# Fitting a nanobody to a gamma-crystallin M2-like protein

How can a binder grip a surface where oily side chains lie among polar backbone groups? Covering aromatic and aliphatic groups releases water, but any backbone buried along with them needs a new hydrogen-bond partner. This problem arises where strands, loops and a short helix meet on our target, a gamma-crystallin M2-like protein from the fish group Clupeocephala. The sequence may represent one domain of the protein.

Target sequence: MGKIIFYEGRNFQGRHWECSSDCMDTFRHFNCCNSIRVSGGHWVAYEKPYYMGYQYILGPGEYPDYHCWMGFNNCIRSCQMFPPVLRQVIA

Starting nanobody (VHH): EVQLVESGGGLVQTGGSLRLSCTASGSLAGLLGMGWYRQVPGTQYELVAGIQIFGFLIYEDSVKGRFTISRDNAKNTLYLQMNSLKPEDTGMYYCAGYNTETSKPSWGQGTQVTVSS

A model of the two together, with the target as the first chain:
């Protein structure tokens, strides 16, 4: 259905990995994330594995560098699909 | 095209407060998210606080409980209320937003915040 694609380089360059379901740990797929494409749905990308750390909420579109999702750094280690009415933001 | 202009910076004593404003030339409603970044000379820009999609807020850990981000869409203005300021909060503060037309962040010119001990 909807997919999220993580790229190691900015502007959709370098190694990438496509995900269409929840992922508890992206370690096996990439080391860092500097750009993202979301083809559909809303997603939460997490700074740490197991849905921990900073939470970045992304809707459909292109995010050519991590400032575009207001990331504090290029670390993304887990992700899951986000239903908007059930999510809270850890500020 | 959205242009961002920051204001409200200045010199303040430790423990003091400042309110930063960022006024947009176009509608803020067209931006996916907006935030405040800061830079100490010789370092990279670091996010301080942001308003994400659906209005969810995000704060750097060191400013939680001291800084409050908000926006007023009728005034096309993003705010950062900074309380209990510390010398380590000193830096150039920039407003930025993601522009869906260009797929690039829009950045302001910056406003200097200096916190004296």
């Amino acid at each position: 259905m909807g997919k999220i694609i993580f790229y190691e380089g900015r502007n959709f360059q370098g190694r990438h990995w496509e995900c269409s379901s929840d992922c508890m740990d992206t370690f096996r797929h990439f080391n860092c994330c500097n750009s993202i494409r979301v083809s559909g749905g809303h997603w939460v990308a997490y700074e740490k594995p197991y849905y921990m750390g900073y939470q970045y909420i992304l809707g459909p579109g292109e995010y050519p560098d991590y400032h575009c999702w207001m990331g504090f750094n290029n670390c993304i280690r887990s992700c899951q699909m986000f239903p908007p009415v059930l999510r809270q933001v850890i500020a | 095209e959205v242009q961002l202009v920051e204001s409200g910076g200045g010199l303040v004593q430790t423990g003091g407060s400042l309110r930063l404003s960022c006024t947009a030339s176009g509608s803020l409603a067209g931006l996916l998210g907006m935030g405040w970044y800061r830079q100490v000379p010789g370092t990279q820009y670091e996010l301080v606080a942001g308003i994400q999609i659906f209005g969810f807020l995000i704060y750097e850990d060191s400013v939680k409980g001291r800084f409050t981000i908000s926006r007023d869409n009728a005034k096309n203005t993003l705010y950062l209320q900074m309380n209990s300021l510390k010398p380590e909060d000193t830096g150039m503060y920039y407003c930025a937003g993601y522009n869906t037309e260009t797929s690039k962040p829009s950045w302001g010119q910056g406003t200097q915040v200096t916190v004296s001990s």

All structures and binding effects here are model predictions, not experimental findings. Numbering is sequential along each chain and follows no antibody scheme. Edits are always to the binder, in its three variable loops, CDR1 to CDR3. Each candidate is built on and compared with the reference, the best design so far, beginning with the starting nanobody.

## 1. Ser103Ala

Is the Ser103Ala variant predicted to bind the target less well than the reference?

Result: No, comparable binding is predicted, and the reference stays. Serine and alanine at this CDR3 position both merely graze target Glu62 and Pro64, suggesting that the hydroxyl contributes little.

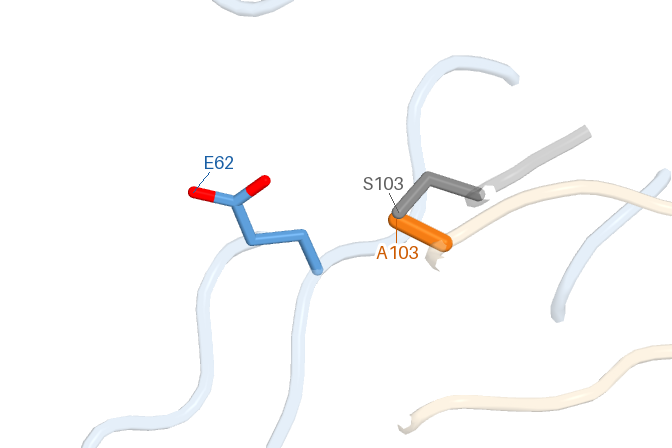
Ser103Ala beside target Glu62, with the old side chain gray, the new one orange and target residues blue. These views use one predicted model apiece and draw its polar contacts as dashes; the text goes by what most predictions agree on, which may be fewer bonds.

## 2. Ile51Tyr/Phe56Val

Can the Ile51Tyr/Phe56Val variant out-bind the reference in the model?

Result: No, it is predicted to fall far short and is dropped. In the reference's CDR2, Ile51 skims target Met70, while Phe56 rests against target Ile57 and Phe82. The candidate cannot be placed reliably, so its contacts are unknown. Tyrosine may be too bulky, valine too short, or both.

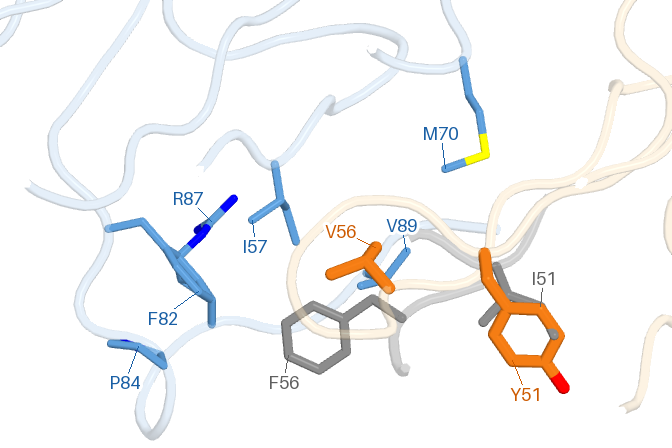
Ile51Tyr/Phe56Val overlaid on the reference pose, near target Ile57, Met70 and Phe82.

## 3. Gly50Asn

Suppose Gly50Asn were present. Would this nanobody be predicted to become a poorer binder?

Result: Yes, a far poorer one in the model, so glycine stays. Gly50 of CDR2 lightly touches target Met70, and the asparagine variant has no dependable binding geometry. Glycine has no side chain, so a plausible inference is that the polar amide crowds space needed by the oily methionine.

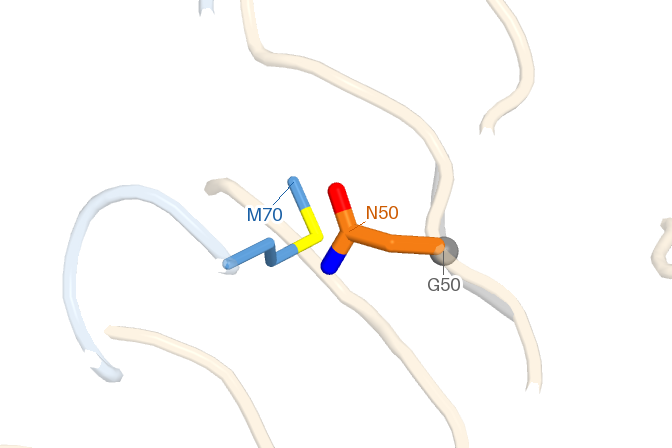
Gly50Asn overlaid on the reference pose, beside target Met70.

## 4. Phe54Leu/Leu57Phe/Tyr59Asp/Ser103Ile

Does Phe54Leu/Leu57Phe/Tyr59Asp/Ser103Ile leave computed binding unchanged?

Result: No, predicted binding drops sharply, and the edits are discarded. Of the original binder residues, only Phe54 in CDR2 makes firm contact, against target His42 and Phe82. Leu57 has no lasting partner, and Tyr59 and Ser103 are peripheral. Losing the Phe54 ring could matter, but with the edits combined and the new pose uncertain, the cause remains open.

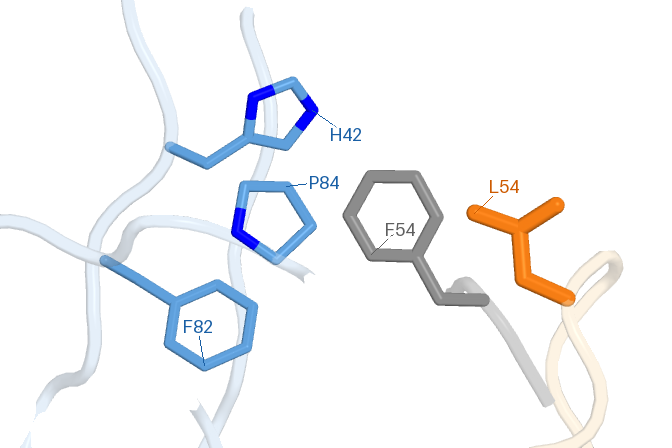
Phe54Leu overlaid on the reference pose, near target His42, Phe82 and Pro84.

## 5. Lys104Thr

If we introduced Lys104Thr, should we expect the binder to improve?

Result: Yes, improvement is expected, and this candidate becomes the reference. Neither residue at this CDR3 position holds on to the target, although binder Leu32 now meets target Tyr63. The contacts do not explain the gain directly; the shorter, uncharged side chain may change how the loop settles.

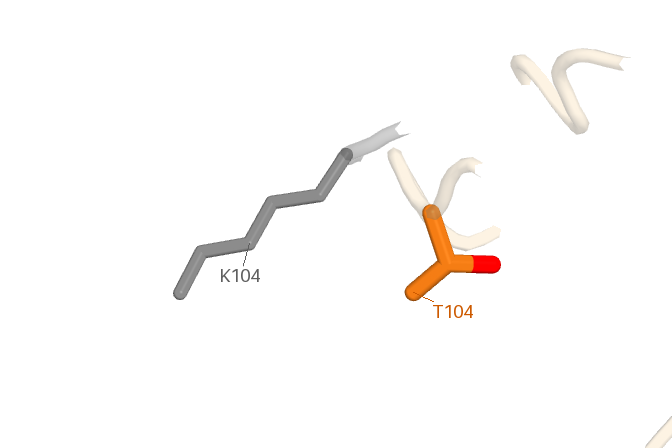
Lys104Thr, with no target residue close enough to be drawn.

## 6. Tyr98Phe

True or false: compared with the reference, Tyr98Phe changes predicted binding very little.

Result: False; predicted binding deteriorates, so tyrosine stays. Tyr98 in CDR3 hydrogen-bonds to the backbone of target Glu62 and lies against target Pro64 and Cys68. Phenylalanine, which lacks the hydroxyl, loses that bond and sits against target Cys68 and Met70.

Binder Ser103 and Pro105 gain contacts, while Leu32 loses target Tyr63 and Gln52 loses target Met70. The hydroxyl probably helps position the ring in this design.

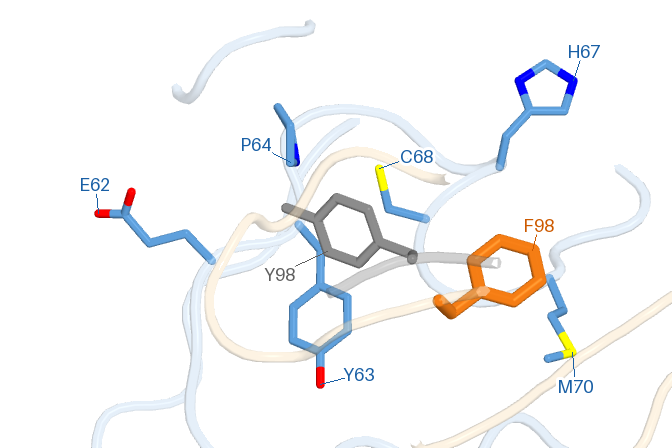
Tyr98Phe among target Glu62, Pro64, Cys68 and Met70.

## 7. Gly33Asn/Ile53Pro/Thr100Val/Pro105Leu

Would the Gly33Asn/Ile53Pro/Thr100Val/Pro105Leu variant be predicted to bind less well than the reference?

Result: No; better binding is predicted, and all the edits enter the reference. In CDR1, Asn33 leans on target Met70, which glycine only brushed. In CDR2, Pro53 keeps isoleucine's contact with target Ile57. In CDR3, Val100 retains target Tyr63 and adds Gly61, while Leu105 just reaches target His67 and Cys68, where proline had no lasting contact.

Framework Tyr37 also gains target Met70, though binder Gln52 loses it and Leu32 leaves target Tyr63. Fuller coverage of the nonpolar surface may explain the gain, but no single edit can be credited.

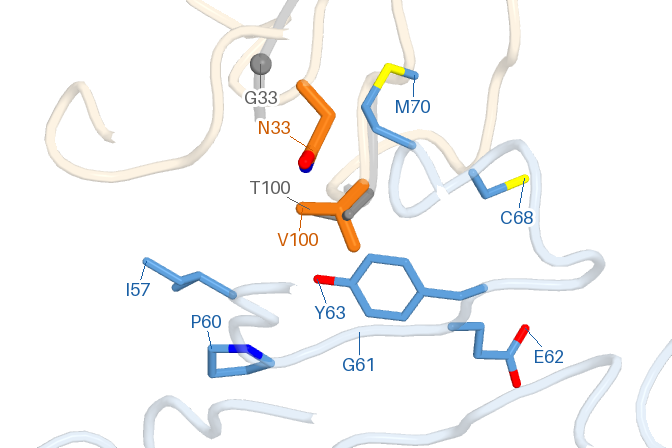
Thr100Val and Gly33Asn near target Gly61, Tyr63 and Met70.

## 8. Gln52Val/Phe54Arg/Tyr98Leu/Ser103Pro

Can the Gln52Val/Phe54Arg/Tyr98Leu/Ser103Pro variant out-bind the reference in the model?

Result: No, predicted binding is far weaker, and the reference stands. Binder Gln52 normally hydrogen-bonds to the backbone of target Gln55 and Ile57, and Tyr98 to that of target Glu62. Valine and leucine side chains cannot do this. The edits also replace the Phe54 ring with a charged group and stiffen CDR3 at position 103. No trustworthy pose emerges, and the blame cannot be divided.

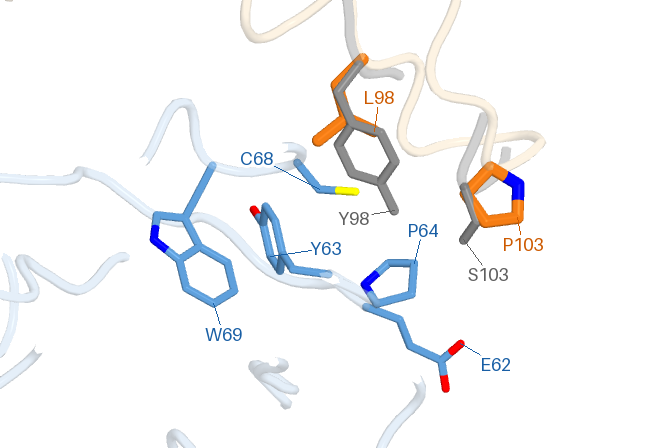
Tyr98Leu and Ser103Pro overlaid on the reference pose, near target Glu62, Tyr63, Pro64 and Cys68.

## 9. Tyr98Leu

Suppose Tyr98Leu alone were present. Would the nanobody be expected to become a poorer binder?

Result: Yes, a much poorer one by prediction, so the edit is dropped. Leucine still meets target Tyr63 and Cys68 but loses Pro64 and the bond to the Glu62 backbone. Although binder Ser103 gains target Glu62, Val100 loses target Tyr63, and hydrogen bonds from binder Gln52 to target Ile57 and from binder Asp61 to target Tyr54 disappear. Since phenylalanine cost less, albeit in an earlier reference, the ring seems to matter as well as the hydroxyl.

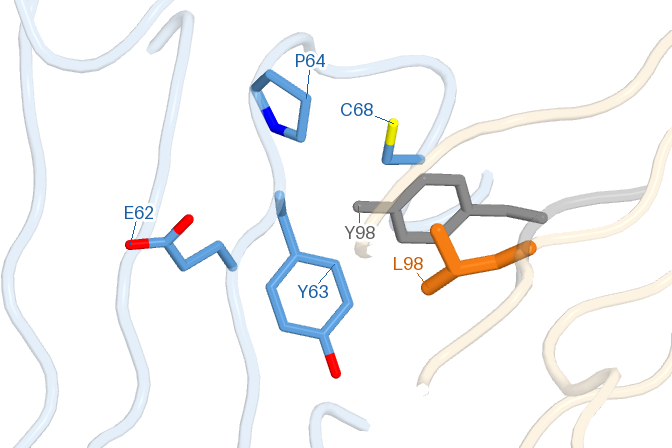
Tyr98Leu among target Glu62, Tyr63, Pro64 and Cys68.

## 10. Phe56Tyr/Tyr59Pro

Does Phe56Tyr/Tyr59Pro leave predicted binding unchanged?

Result: No, computed binding goes down, and neither CDR2 edit is kept. Binder Tyr56 keeps target Ile57 and forms a hydrogen bond to target Gln55, but gives up target Phe82. Pro59, like tyrosine, only skims target Tyr54 and Phe72, and binder Gln52 gains contact with target Tyr56. The new bond may be a poor exchange for aromatic contact, or proline may strain the backbone.

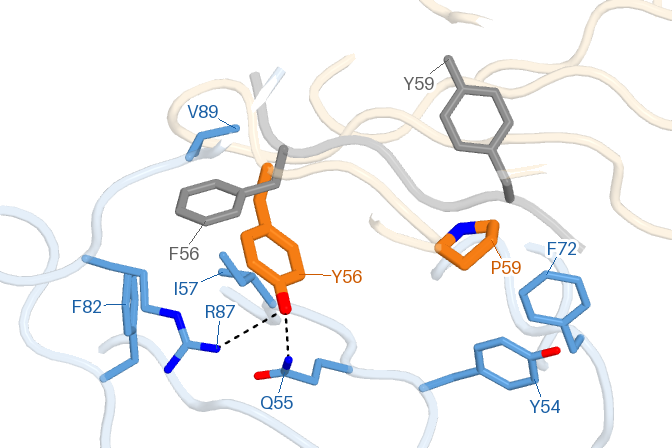
Phe56Tyr/Tyr59Pro near target Tyr54, Gln55, Ile57, Phe72 and Phe82.

## 11. Ser103Thr

If we introduced Ser103Thr, should we expect the binder to improve?

Result: No, expect no meaningful change; serine stays. Both side chains only brush target Glu62. Together with the alanine result, this suggests that small residues are interchangeable at this edge of CDR3.

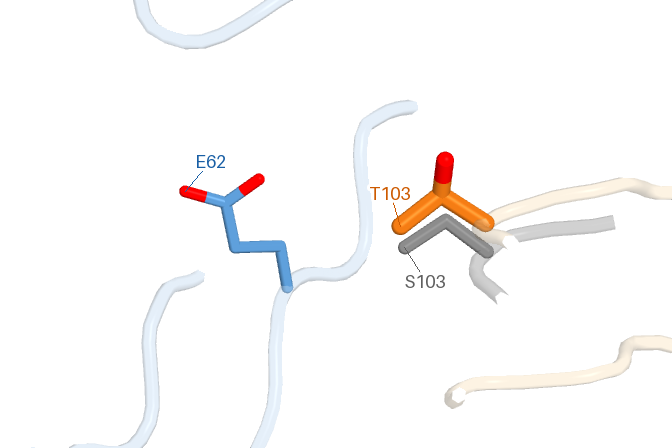
Ser103Thr beside target Glu62.

## 12. Tyr59Glu

True or false: compared with the reference, Tyr59Glu changes computed binding very little.

Result: True, according to the model, and the reference is retained. Glutamate makes the same glancing contact with target Tyr54 and Phe72 as tyrosine. Tolerance of a charge in place of a ring suggests that this CDR2 side chain is largely exposed to water.

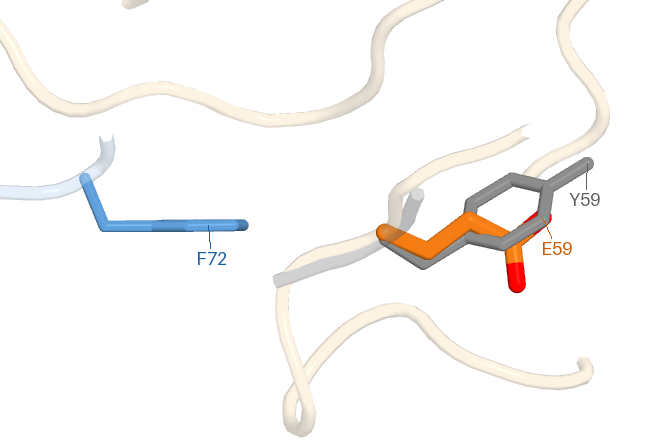
Tyr59Glu beside target Phe72.

## 13. Asn33Thr/Ile58Val/Tyr59Phe/Tyr98Phe

Is the Asn33Thr/Ile58Val/Tyr59Phe/Tyr98Phe variant expected to bind less well than the reference?

Result: No, comparable binding is expected, and the edits are not carried forward. Binder Thr33 keeps target Met70 and adds Trp69. The shorter Val58 in CDR2 keeps target Tyr54 but loses Tyr56 and Phe72, while Phe59 remains peripheral. Phe98 preserves the ring contacts without the hydrogen bond.

Meanwhile, binder Ser103 bonds to the vacated backbone of target Glu62, Tyr37 bonds to that of target Gly71, and Leu105 settles against target His67. These gains may offset the losses, which would explain why Tyr98Phe is tolerated in this company.

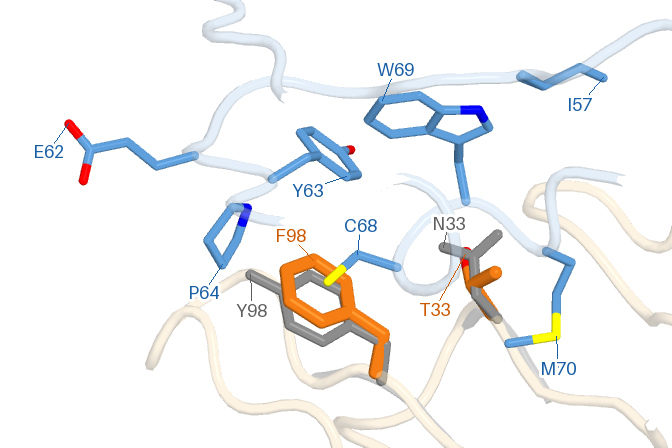
Tyr98Phe and Asn33Thr near target Glu62, Tyr63, Trp69 and Met70.

## 14. Tyr98Arg/Val100Thr

Can the Tyr98Arg/Val100Thr variant out-bind the reference in the model?

Result: No, it falls far short in the prediction and is set aside. Binder Arg98 still bonds to the target Glu62 backbone and meets Tyr63 and Cys68, but loses Pro64. Thr100 lets go of target Gly61 and Tyr63. The hydrogen bond alone appears insufficient. Earlier references carried Thr100, which casts suspicion on the flexible, charged arginine, though the edits are not separated here.

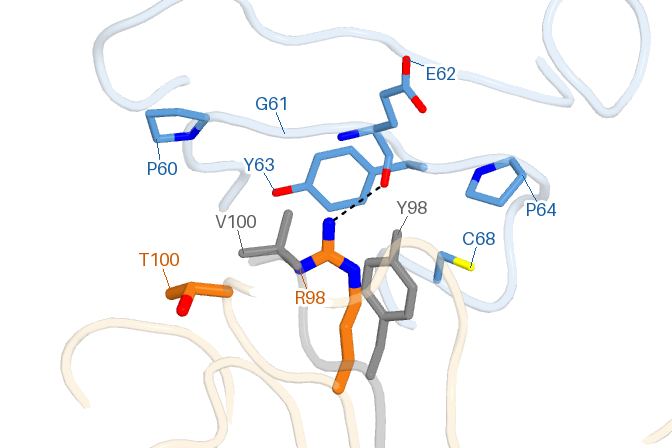
Tyr98Arg/Val100Thr near target Gly61, Glu62, Tyr63, Pro64 and Cys68.

## 15. Gly35Val

Suppose Gly35Val were present. Would the nanobody be predicted to become a poorer binder?

Result: Yes, a far poorer one in the model, so glycine stays in this CDR1 position. Valine presses against target Met70, which glycine only grazed. Binder Gln52 also gains Met70, and Asn33 bonds to the target Cys68 backbone. However, binder Tyr37 loses Met70, and the backbone bond between binder Asp61 and target Tyr54 breaks. The added bulk probably displaces the methionine and disturbs the wider fit.

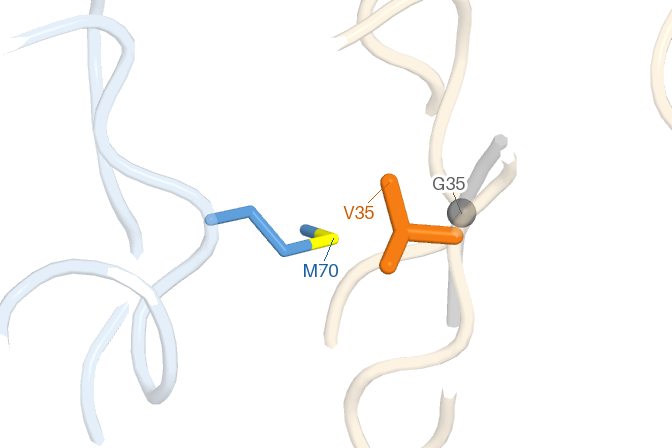
Gly35Val beside target Met70.

## 16. Gln52Gly

Does Gln52Gly leave modelled binding unchanged?

Result: No, predicted binding goes down, and glutamine is kept. Its amide hydrogen-bonds to the backbone of target Gln55 and Ile57, whereas glycine makes no lasting contact. Binder Asp61 also loses its backbone bond to target Tyr54. Glutamine seems to fasten CDR2 to this strand by satisfying its polar groups.

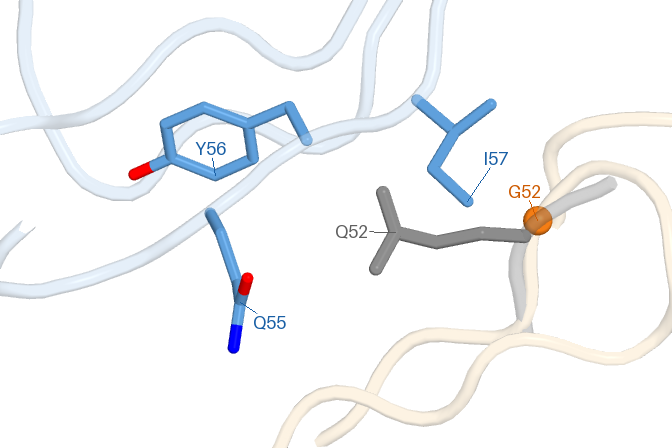
Gln52Gly beside target Gln55, Tyr56 and Ile57.

## 17. Phe54Arg

If we introduced Phe54Arg, should we expect the binder to improve?

Result: No, expect a decline; phenylalanine stays. Its ring nestles against target His42, Ile57 and Phe82, while arginine only skirts His42 and Phe82. Binder Gln52 also loses its bond to target Ile57. A charged group that is costly to remove from water is probably a poor match for this largely nonpolar patch.

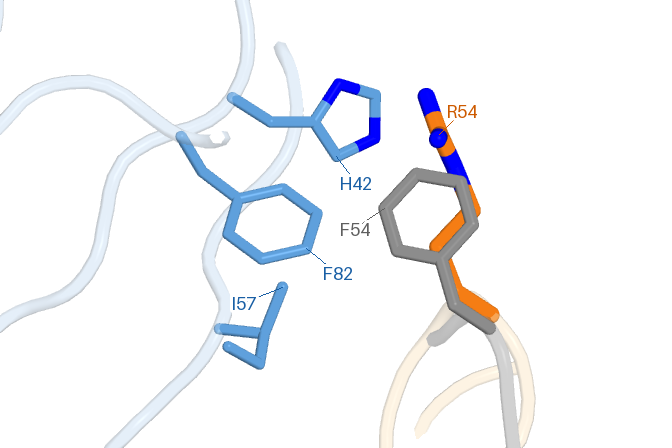
Phe54Arg near target His42, Ile57 and Phe82.

## 18. Leu28Ile/Leu32Asp

True or false: compared with the reference, Leu28Ile/Leu32Asp changes predicted binding very little.

Result: False; predicted binding improves, and this candidate becomes the reference. Neither CDR1 position engages the target consistently, before or after. Framework Tyr37 does gain a hydrogen bond to the target Gly71 backbone, but that bond also appeared in candidate 13, which tied. An indirect effect on loop shape is possible, though the contacts establish neither the cause nor the edit responsible.

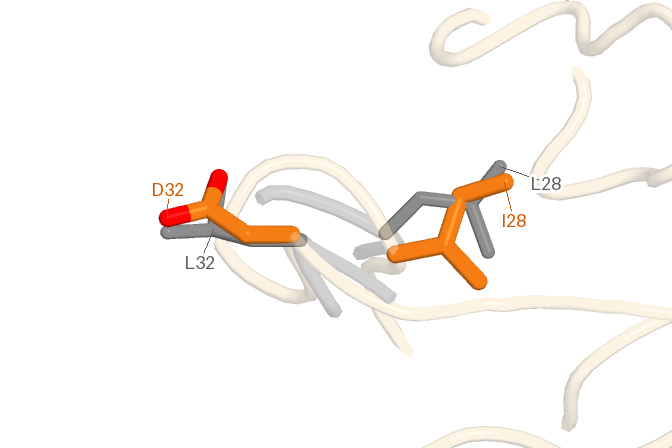
Leu28Ile/Leu32Asp, with no target residue close enough to be drawn.

## 19. Gly30Ser/Met34Val

Would the Gly30Ser/Met34Val variant be predicted to bind less well than the reference?

Result: No, comparable binding is predicted, and the reference stays. In CDR1, position 30 remains clear of the target, and Val34 brushes target Met70 as lightly as methionine did. Neither side chain appears to bear much of the interface.

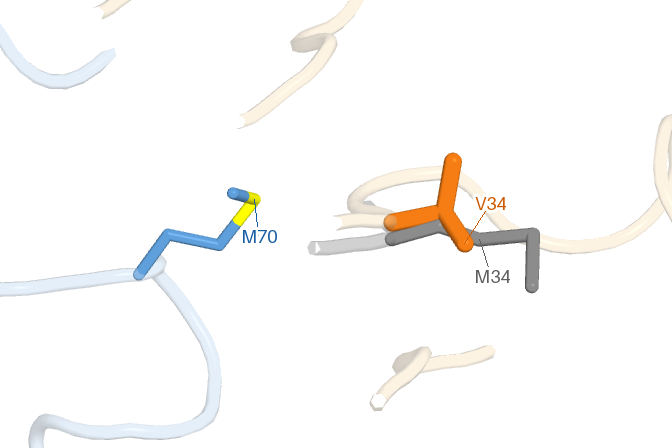
Met34Val beside target Met70.

## The resulting design

The best design overall is candidate 18, which carries Leu28Ile/Leu32Asp/Gly33Asn/Ile53Pro/Thr100Val/Lys104Thr/Pro105Leu. It is predicted to bind far better than the starting nanobody, and its interface is modelled with confidence.

Final sequence: EVQLVESGGGLVQTGGSLRLSCTASGSIAGLDNMGWYRQVPGTQYELVAGIQPFGFLIYEDSVKGRFTISRDNAKNTLYLQMNSLKPEDTGMYYCAGYNVETSTLSWGQGTQVTVSS

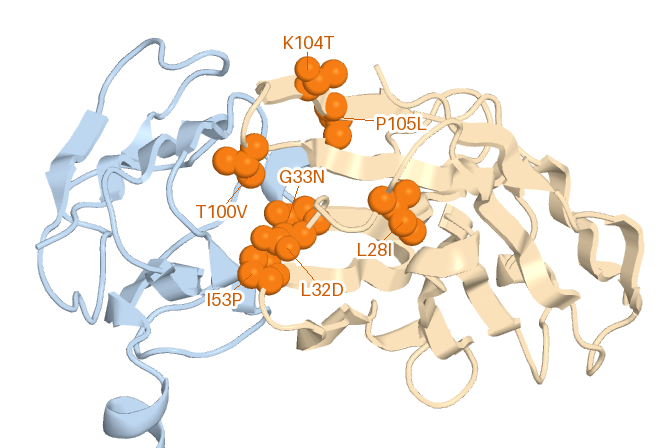
The whole final complex, with the target pale blue, the binder pale orange and side chains that differ from the start as orange spheres.

## What does this target want from a binder?

The predictions favor nonpolar coverage held in place by hydrogen bonds to the target's backbone. At binder position 98 they favor tyrosine, whose ring covers target Tyr63, Pro64 and Cys68 while its side chain bonds to Glu62. They favor an amide at binder 52 for the backbone of target Gln55 and Ile57, and phenylalanine at binder 54 for target His42, Ile57 and Phe82. Binder Phe56 shares that patch, though its role is never tested alone.

Around target Met70, they favor glycine at binder 35 and 50, leaving room for Asn33, Tyr37 and Leu47 to surround the methionine. Binder Ile58, Glu60 and Asp61 engage the target's aromatic patch of Tyr54, Tyr56 and Phe72, while Val100, Leu105 and Trp107 add nonpolar contact around target Tyr63 and His67. These supporting roles are inferred mainly from the modelled contacts.

Binder 59 accepts glutamate, 103 accepts small residues, and edits outside direct contact can improve predicted binding. The predictions argue against filling the space beside target Met70, stripping the side chain from binder 52, or replacing the rings at binder 54 and 98 with charged or aliphatic groups.